Designing an antibody Fv against Enterocloster acyl carrier protein

This site on the acyl carrier protein from Enterocloster mixes two kinds of chemistry. Small hydrophobic side chains on its helices lie beside aspartates and a glutamate, several of them in loops. A binder has to cover the nonpolar surface while giving those carboxylates either polar partners or access to water.

Target sequence: MRDNVFEKVADILRDVLDAPELPVTEDMTMEDVEDWDSVAQMTIMSALESEFKIELSLDKIVAMTSVRSIVDAVMNMKE

Starting Fv: VH: QVQLVQSGAEVKKPGESVKVSCKASGYTFTYHEMHWVRQAPGQGLEWMGWILLEVDLTQYNEKFKGRVTITADKSTSTAYMELSSLRSEDTAVYYCARMRKRHSYWGQGTTVTVSS VL: DIQMTQSPSSLSASVGDRVTITCKASQNIGNNLAWYQQKPGKAPKLLISSASTLQSGVPSRFSGSGSGTDFTLTISSLQPEDFATYFCQQQFLLPSTFGQGTKVEIK

Modelled complex:
């Protein structure tokens, strides 16, 4: 279950960031990827909401700065 | 492969409007922004504005604010730029572009000629 | 707005020549500068990103240097396919702005 969420998150990151070969790890952060800026982050968050059919509050979005925190947030909010 | 295909050349009179289309393919349309850039004959490139499609955010160069409108149809993967109250100095080639620091993809350009 | 000033506006050169084009920003833009090549009737093609990063498929005779306000594009040995117009672009602030272009012509 977590592995499926991780792979979908990784695929969204690769697409939004124009990085099809990005070796996504759970410890990867916005600082690790050049094109992962605040504009890309807005697109990523909206894509996650659409993909997983969830709504992300502002305080959760602010805390979702690593792949791990993104996957954790999605796992906690799936219904 | 990423492809941006623009609508054909237009001839307009001063005071009219033009709407240029840009059909995207080969990628997830809503995951990427779309910029509009123009180039007057013998001149440099001029950024007009952009749309961030996933969140429907637009921003415009202040030079064009009030005359330029950027929209998109997500169902057809098509972006649009409309420039109103045309003047002769709006004669230019208009490009749509998907631009990031590391990559850029450009449409073929649409020539708009404004003459009386 | 950040103004980008290129020098020269045009130059004549022979195949094999070393060509240098400069770009000056009106304020510090760090390394947020791109170089484009444009041939007549064609859209611009990205050559260099982040002031010095060569794009995939771009020949190694192209190089970029500089940071802050002063930037340089160098073609170490000009080839026939390099006769084109070159533009710099700042990607630091909106509106993104371009230099006026440098036309490289055959001598």
């Amino acid at each position: 279950m977590r592995d499926n969420v991780f792979e979908k998150v990784a695929d969204i990151l690769r697409d939004v960031l124009d990085a099809p070969e990005l070796p996504v790890t759970e410890d990867m952060t916005m600082e690790d990827v050049e094109d992962w800026d605040s504009v890309a982050q807005m697109t990523i968050m909206s894509a996650l909401e659409s993909e997983f059919k969830i709504e992300l509050s502002l305080d959760k979005i602010v805390a979702m700065t690593s792949v791990r925190s993104i996957v954790d947030a999605v796992m906690n909010m799936k219904e | 492969q990423v492809q941006l295909v623009q609508s054909g050349a237009e001839v307009k009179k001063p005071g009219e409007s033009v709407k240029v289309s840009c059909k995207a393919s080969g990628y997830t349309f809503t995951y990427h922004e779309m910029h509009w850039v123009r180039q007057a004959p013998g001149q440099g490139l001029e950024w007009m504005g952009w749309i961030l499609l996933e969140v429907d955010l637009t921003q415009y160069n202040e030079k064009f604010k009030g005359r330029v409108t950027i929209t998109a149809d997500k169902s057809t993967s098509t972006a649009y730029m409309e420039l109103s109250s045309l003047r002769s100095e709006d004669t230019a080639v208009y490009y749509c572009a998907r631009m990031r620091k590391r990559h850029s993809y450009w449409g073929q350009g649409t020539t708009v000629t404004v003459s009386s | 707005d950040i103004q980008m000033t290129q020098s020269p506006s045009s130059l004549s050169a022979s195949v094999g020549d070393r060509v240098t084009i400069t770009c000056k920003a009106s304020q510090n833009i760090g390394n947020n500068l791109a170089w484009y090549q444009q041939k007549p009737g064609k859209a611009p093609k990205l050559l260099i990103s982040s002031a010095s990063t060569l794009q995939s498929g771009v020949p190694s005779r192209f190089s970029g240097s500089g940071s802050g306000t002063d930037f340089t594009l160098t073609i170490s040995s000009l080839q026939p396919e390099d006769f084109a117009t070159y533009f710099c672009q700042q990607q630091f602030l909106l509106p993104s702005t371009f230099g006026q272009g440098t036309k490289v012509e055959i001598k």

Every structure and binding effect here comes from a predictive model, and none is measured. HC and LC mark the binder's heavy and light chains, each numbered sequentially rather than by an antibody scheme. Each step makes replacements in the baseline, the best design up to that point, and is compared with it.

Step 1, HC T28R/H32M, ranks far worse. In the baseline both CDR-H1 residues hydrogen bond to target D15, and HC H32 also bonds to that residue's backbone and rests against target V16 and D18. The model cannot place the variant reliably. Disruption of the bonds around target D15 is a plausible cause, but the two replacements cannot be separated.

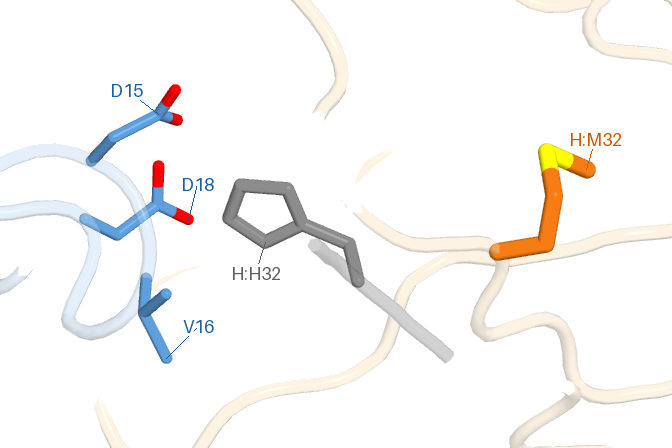
HC H32M overlaid on the baseline pose, with the old side chain in gray, the new one in orange and target D15, V16 and D18 in blue. These views use one predicted model apiece and draw its polar contacts as dashes; the text goes by what most predictions agree on, which may be fewer bonds.

Step 2, HC V55L in CDR-H2, is expected to reduce affinity. The valine only grazes target M42 and S46, whereas the longer leucine settles against target M42. Added hydrophobic contact would ordinarily seem useful, so the contacts do not explain this loss.

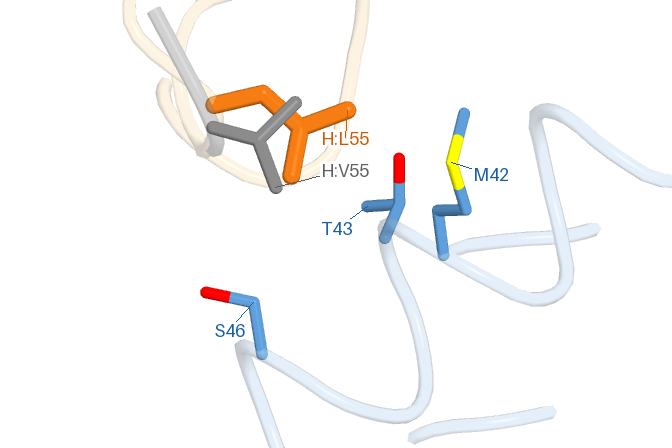
HC V55L beside target M42, T43 and S46.

Step 3, HC Y31K/L52G/R102H, gives a poorer predicted binder. HC Y31 in CDR-H1 normally covers target D15, V16 and A47, and HC L52 in CDR-H2 meets target V39. Neither the lysine nor the glycine keeps a consistent contact. In CDR-H3, HC position 102 moves from target D35 to E34, bonding to its backbone. The whole pose changes too, so lost nonpolar packing is only a possible explanation.

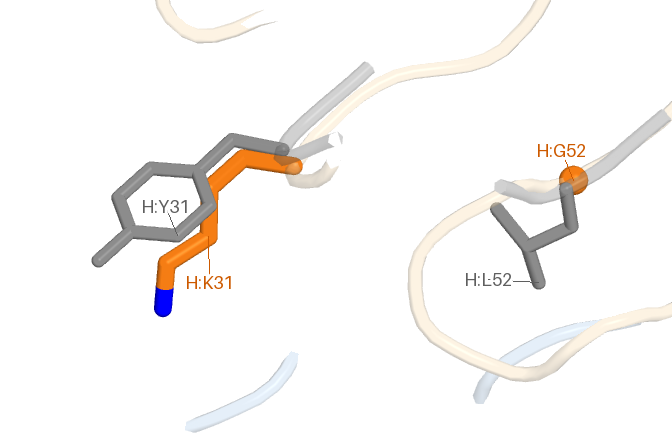
HC Y31K/L52G, with the earlier binder superimposed on the new pose.

Step 4, HC Y31F/R102N, is computed to be unfavorable. Phenylalanine retains the tyrosine's packing partners, the asparagine hydrogen bonds to target E34 and D35, and HC K101 gains a salt bridge to target E34. These contacts show no obvious defect. The missing tyrosine hydroxyl or the lost positive charge could each play a part.

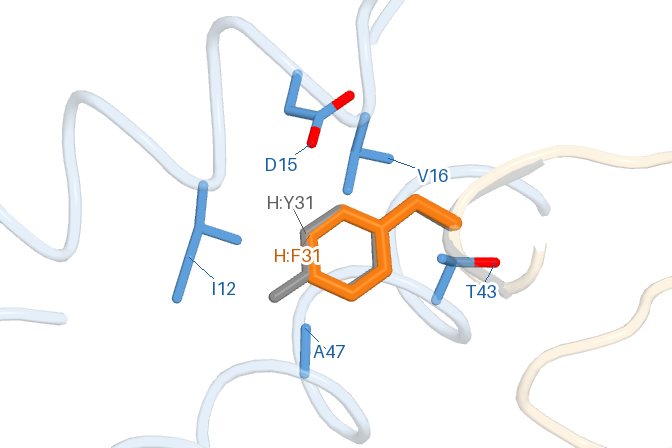
HC Y31F among target I12, D15, V16, T43 and A47.

Step 5, HC Y31Q/V55L/Y105N, is much less likely to bind, by the model, and yields no dependable pose. It removes the ring lying on target D15, V16 and A47, repeats the leucine of step 2, and replaces a CDR-H3 tyrosine that brushes target D18. Any of these may contribute.

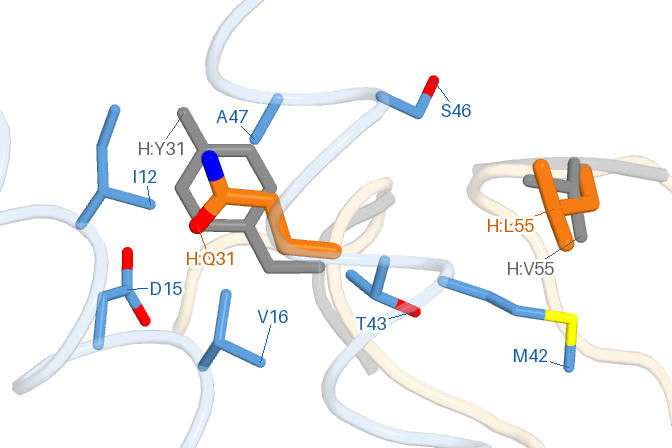
HC Y31Q/V55L overlaid on the baseline pose near target D15, V16, M42, S46 and A47.

Step 6, HC Y31K alone, ranks far worse, again without a reliable placement. Here the loss belongs to a single replacement. A flexible, charged chain is probably a poor substitute for a broad ring over target V16 and A47, even with acidic target D15 nearby. The same lysine costs less in step 3, where the accompanying replacements and the pose differ.

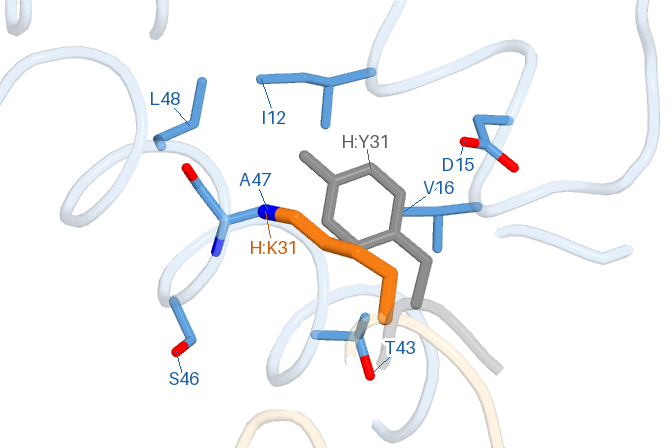
HC Y31K overlaid on the baseline pose, with target residues including D15, V16, T43 and A47.

Step 7, HC M34I/H103K, is expected to enhance affinity and becomes the baseline. In CDR-H3, the lysine preserves the histidine's packing against target D18 and the hydrogen bond to its backbone, then adds a salt bridge to its carboxylate. HC R100 and R102 gain bonds to the backbones of target V16 and D18, respectively, while HC H32 loses its bond to the target D15 side chain and HC R100 its salt bridge to target D37. HC position 34 has no lasting target contact either way. Lysine's more dependable charge is a reasonable explanation, though an indirect effect of the isoleucine remains possible.

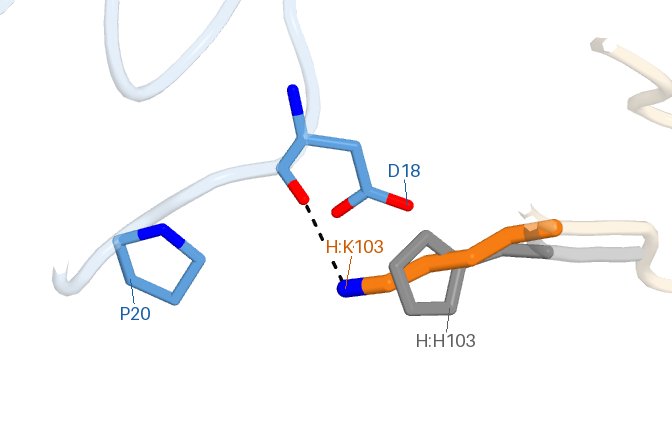
HC H103K beside target D18 and P20.

Step 8, HC T30R, ranks about the same and is not kept. This CDR-H1 position trades a glancing contact with target T43 for an equally faint one with target S50. Elsewhere, HC V55 gains packing against target M42 and HC H32 loses it against target D18. The arginine seems too peripheral to matter much.

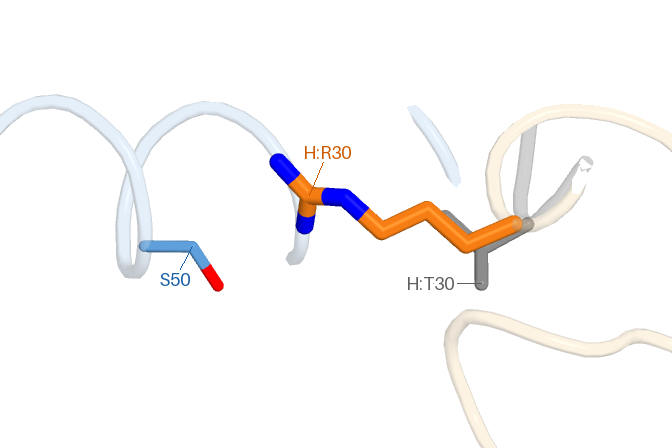
HC T30R near target S50.

Step 9, HC R102T, is computed to be favorable and is carried forward. The arginine forms a salt bridge with target D35 and reaches the backbone of target L17 and D18. Threonine gives those up but stays against target E34 and D35, hydrogen bonding to the latter through both its backbone and its side chain. A compact hydroxyl-bearing residue may fit this acidic loop well enough to outweigh the lost charge.

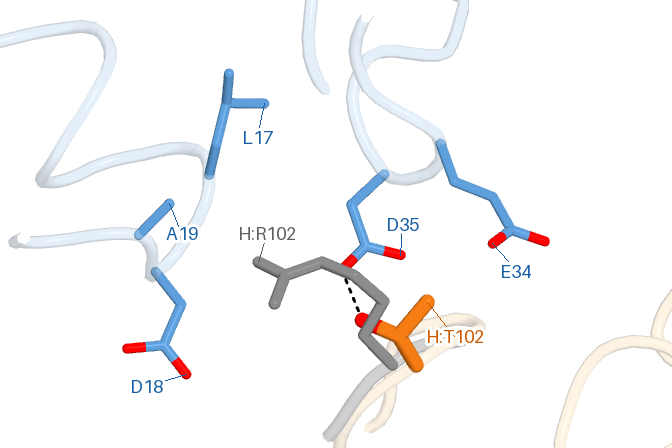
HC R102T with target L17, D18, E34 and D35.

Step 10, HC Y31L/K101N, is a much poorer predicted binder. In this baseline HC Y31 spans target D15, V16, T43 and A47, and leucine fails to reach the last of these. The asparagine keeps a backbone bond to target D35 and adds contact with target E34, but removes a positive charge. HC R100 exchanges its bond to target V16 for a salt bridge to target D37, and HC K103 loses its salt bridge to target D18. Both reduced helix coverage and rearranged CDR-H3 contacts may matter.

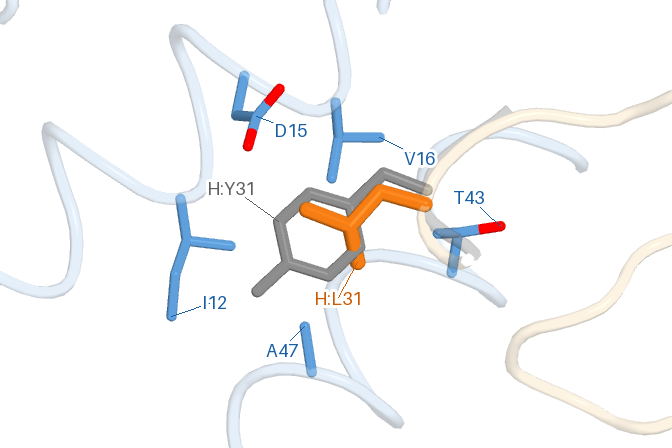
HC Y31L among target I12, D15, V16, T43 and A47.

Step 11, HC L52I/E54A with LC I29V, ranks better and becomes the baseline. Isoleucine maintains the contact with target V39. Alanine keeps the packing against target T43 and a backbone bond to target S46, but drops the glutamate's other bonds to target S46 and A47. The bond from HC T28 to target D15 also disappears, and LC position 29 has no regular target contact before or after. Removing a carboxylate that faces an acidic protein may be worth more than the lost bonds, although no replacement here is tested alone.

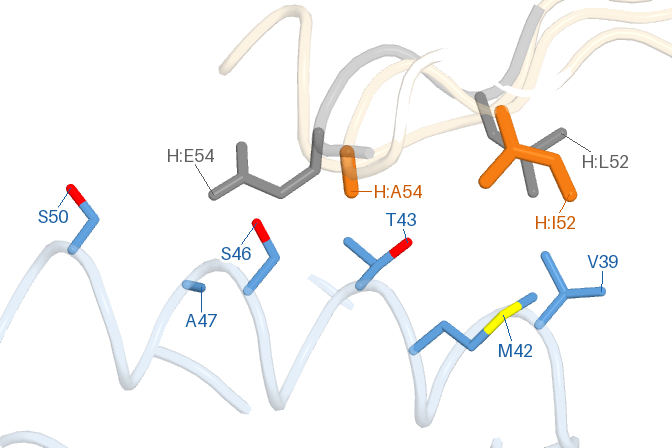
HC L52I/E54A beside target V39, M42, T43, S46 and A47.

Step 12, HC Y31V with LC S50D, is expected to reduce affinity sharply. Valine, like leucine, falls short of target A47. In CDR-L2, a serine that hydrogen bonds to target E34 becomes an aspartate pressed against that like charge. Repulsion and reduced packing are both plausible costs, and the restored bond from HC T28 to target D15 does not rescue the design.

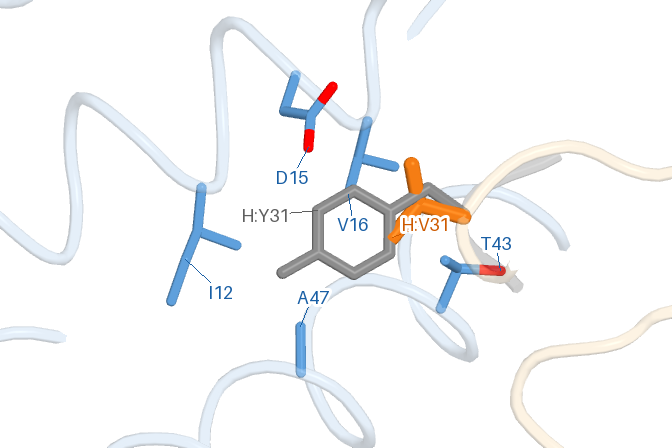
HC Y31V among target I12, D15, V16, T43 and A47.

Step 13, HC Y31R/E33Y/R100K, is computed to be strongly unfavorable. The arginine gains a salt bridge to target D15 but leaves target T43. The new tyrosine stays against target V39 and bonds to the backbone of target A40, while the lysine adds a salt bridge to target D18. Meanwhile HC H32 and Y105 lose their contacts with target D18. The contacts do not readily explain so large a drop, but new salt bridges clearly do not guarantee a better prediction.

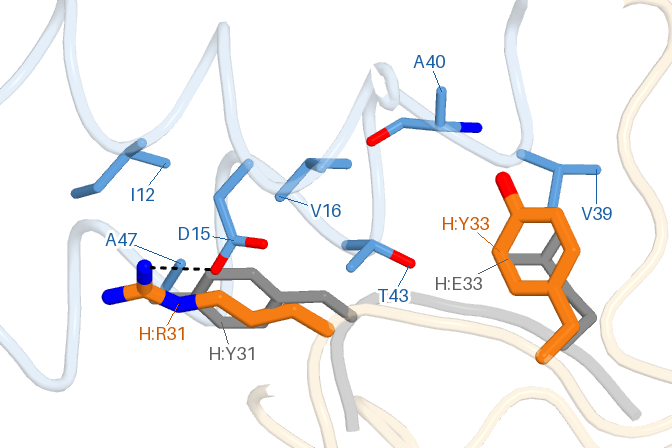
HC Y31R/E33Y with target D15, V16, V39, A40, T43 and A47.

Step 14, HC Y105W with LC S50F, is less likely to bind, by the model. The baseline tyrosine and serine hydrogen bond to target D18 and E34, respectively, whereas the larger rings merely lie against them. HC K101 also loses its packing against target E34. These carboxylates probably prefer a hydroxyl partner to aromatic cover.

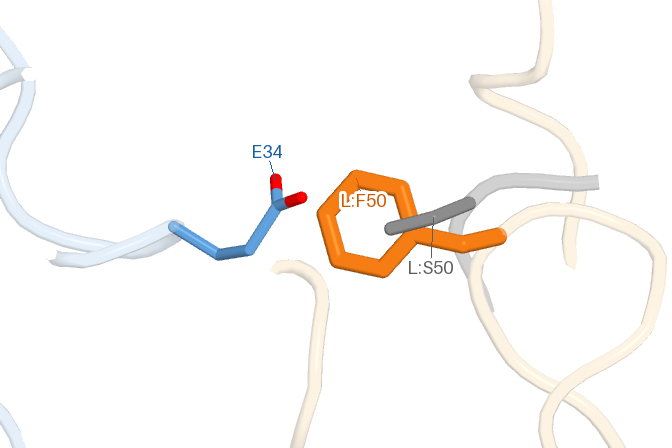
LC S50F beside target E34.

Step 15, HC R100F, ranks far worse. Phenylalanine touches target V16, L17, D18 and D35, but its ring cannot donate the arginine's hydrogen bond to the target V16 backbone. HC E33 loses contact with target V39, and HC H32 shifts its packing from target D18 to V16. The likely cost is a nonpolar ring shielding acidic residues from water with no compensating charge.

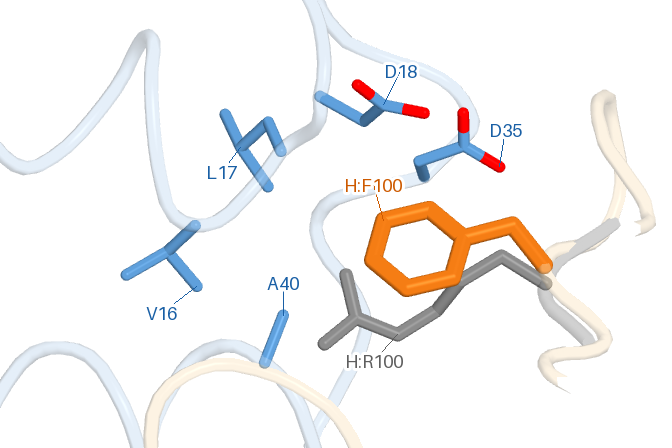
HC R100F among target V16, L17, D18, D35 and A40.

The best design overall is the one from step 11, carrying HC M34I/L52I/E54A/R102T/H103K and LC I29V. It ranks far better than the starting Fv, and its interface is predicted with confidence.

Final Fv: VH: QVQLVQSGAEVKKPGESVKVSCKASGYTFTYHEIHWVRQAPGQGLEWMGWIILAVDLTQYNEKFKGRVTITADKSTSTAYMELSSLRSEDTAVYYCARMRKTKSYWGQGTTVTVSS VL: DIQMTQSPSSLSASVGDRVTITCKASQNVGNNLAWYQQKPGKAPKLLISSASTLQSGVPSRFSGSGSGTDFTLTISSLQPEDFATYFCQQQFLLPSTFGQGTKVEIK

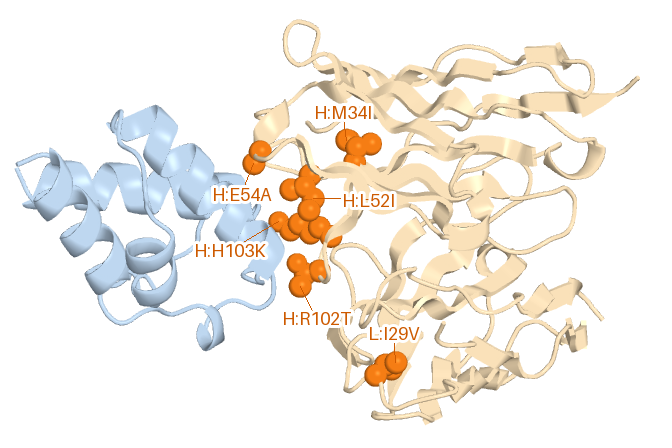
The final complex, with the target in pale blue, the binder in pale orange and side chains that differ from the start as orange spheres.

On the target's helices, the predictions favor tyrosine at HC position 31, covering target D15, V16, T43 and A47. Every variant that replaces it ranks lower, although only lysine is tested alone. Beside it, HC H32 bonds to the target D15 backbone, and HC E33, W50 and I52 gather around target V39. The best design also has a small, neutral residue at HC position 54, facing target T43 and S46.

At the acidic loops, the predictions favor well-placed cations and hydrogen bond donors. HC R98, K103 and Y105 engage target D18, HC K101 and LC S50 engage target E34, and HC R100 bonds to the nearby target V16 backbone. At HC position 102, threonine is preferred to arginine against target D35, so more positive charge is not always better. The predictions argue against charged or smaller residues in place of HC Y31 and against a nonpolar ring at HC position 100. Less certainly, since those replacements come in combination, they also disfavor an acid facing target E34 and bulky aromatics in place of the hydroxyl-bearing HC Y105 and LC S50.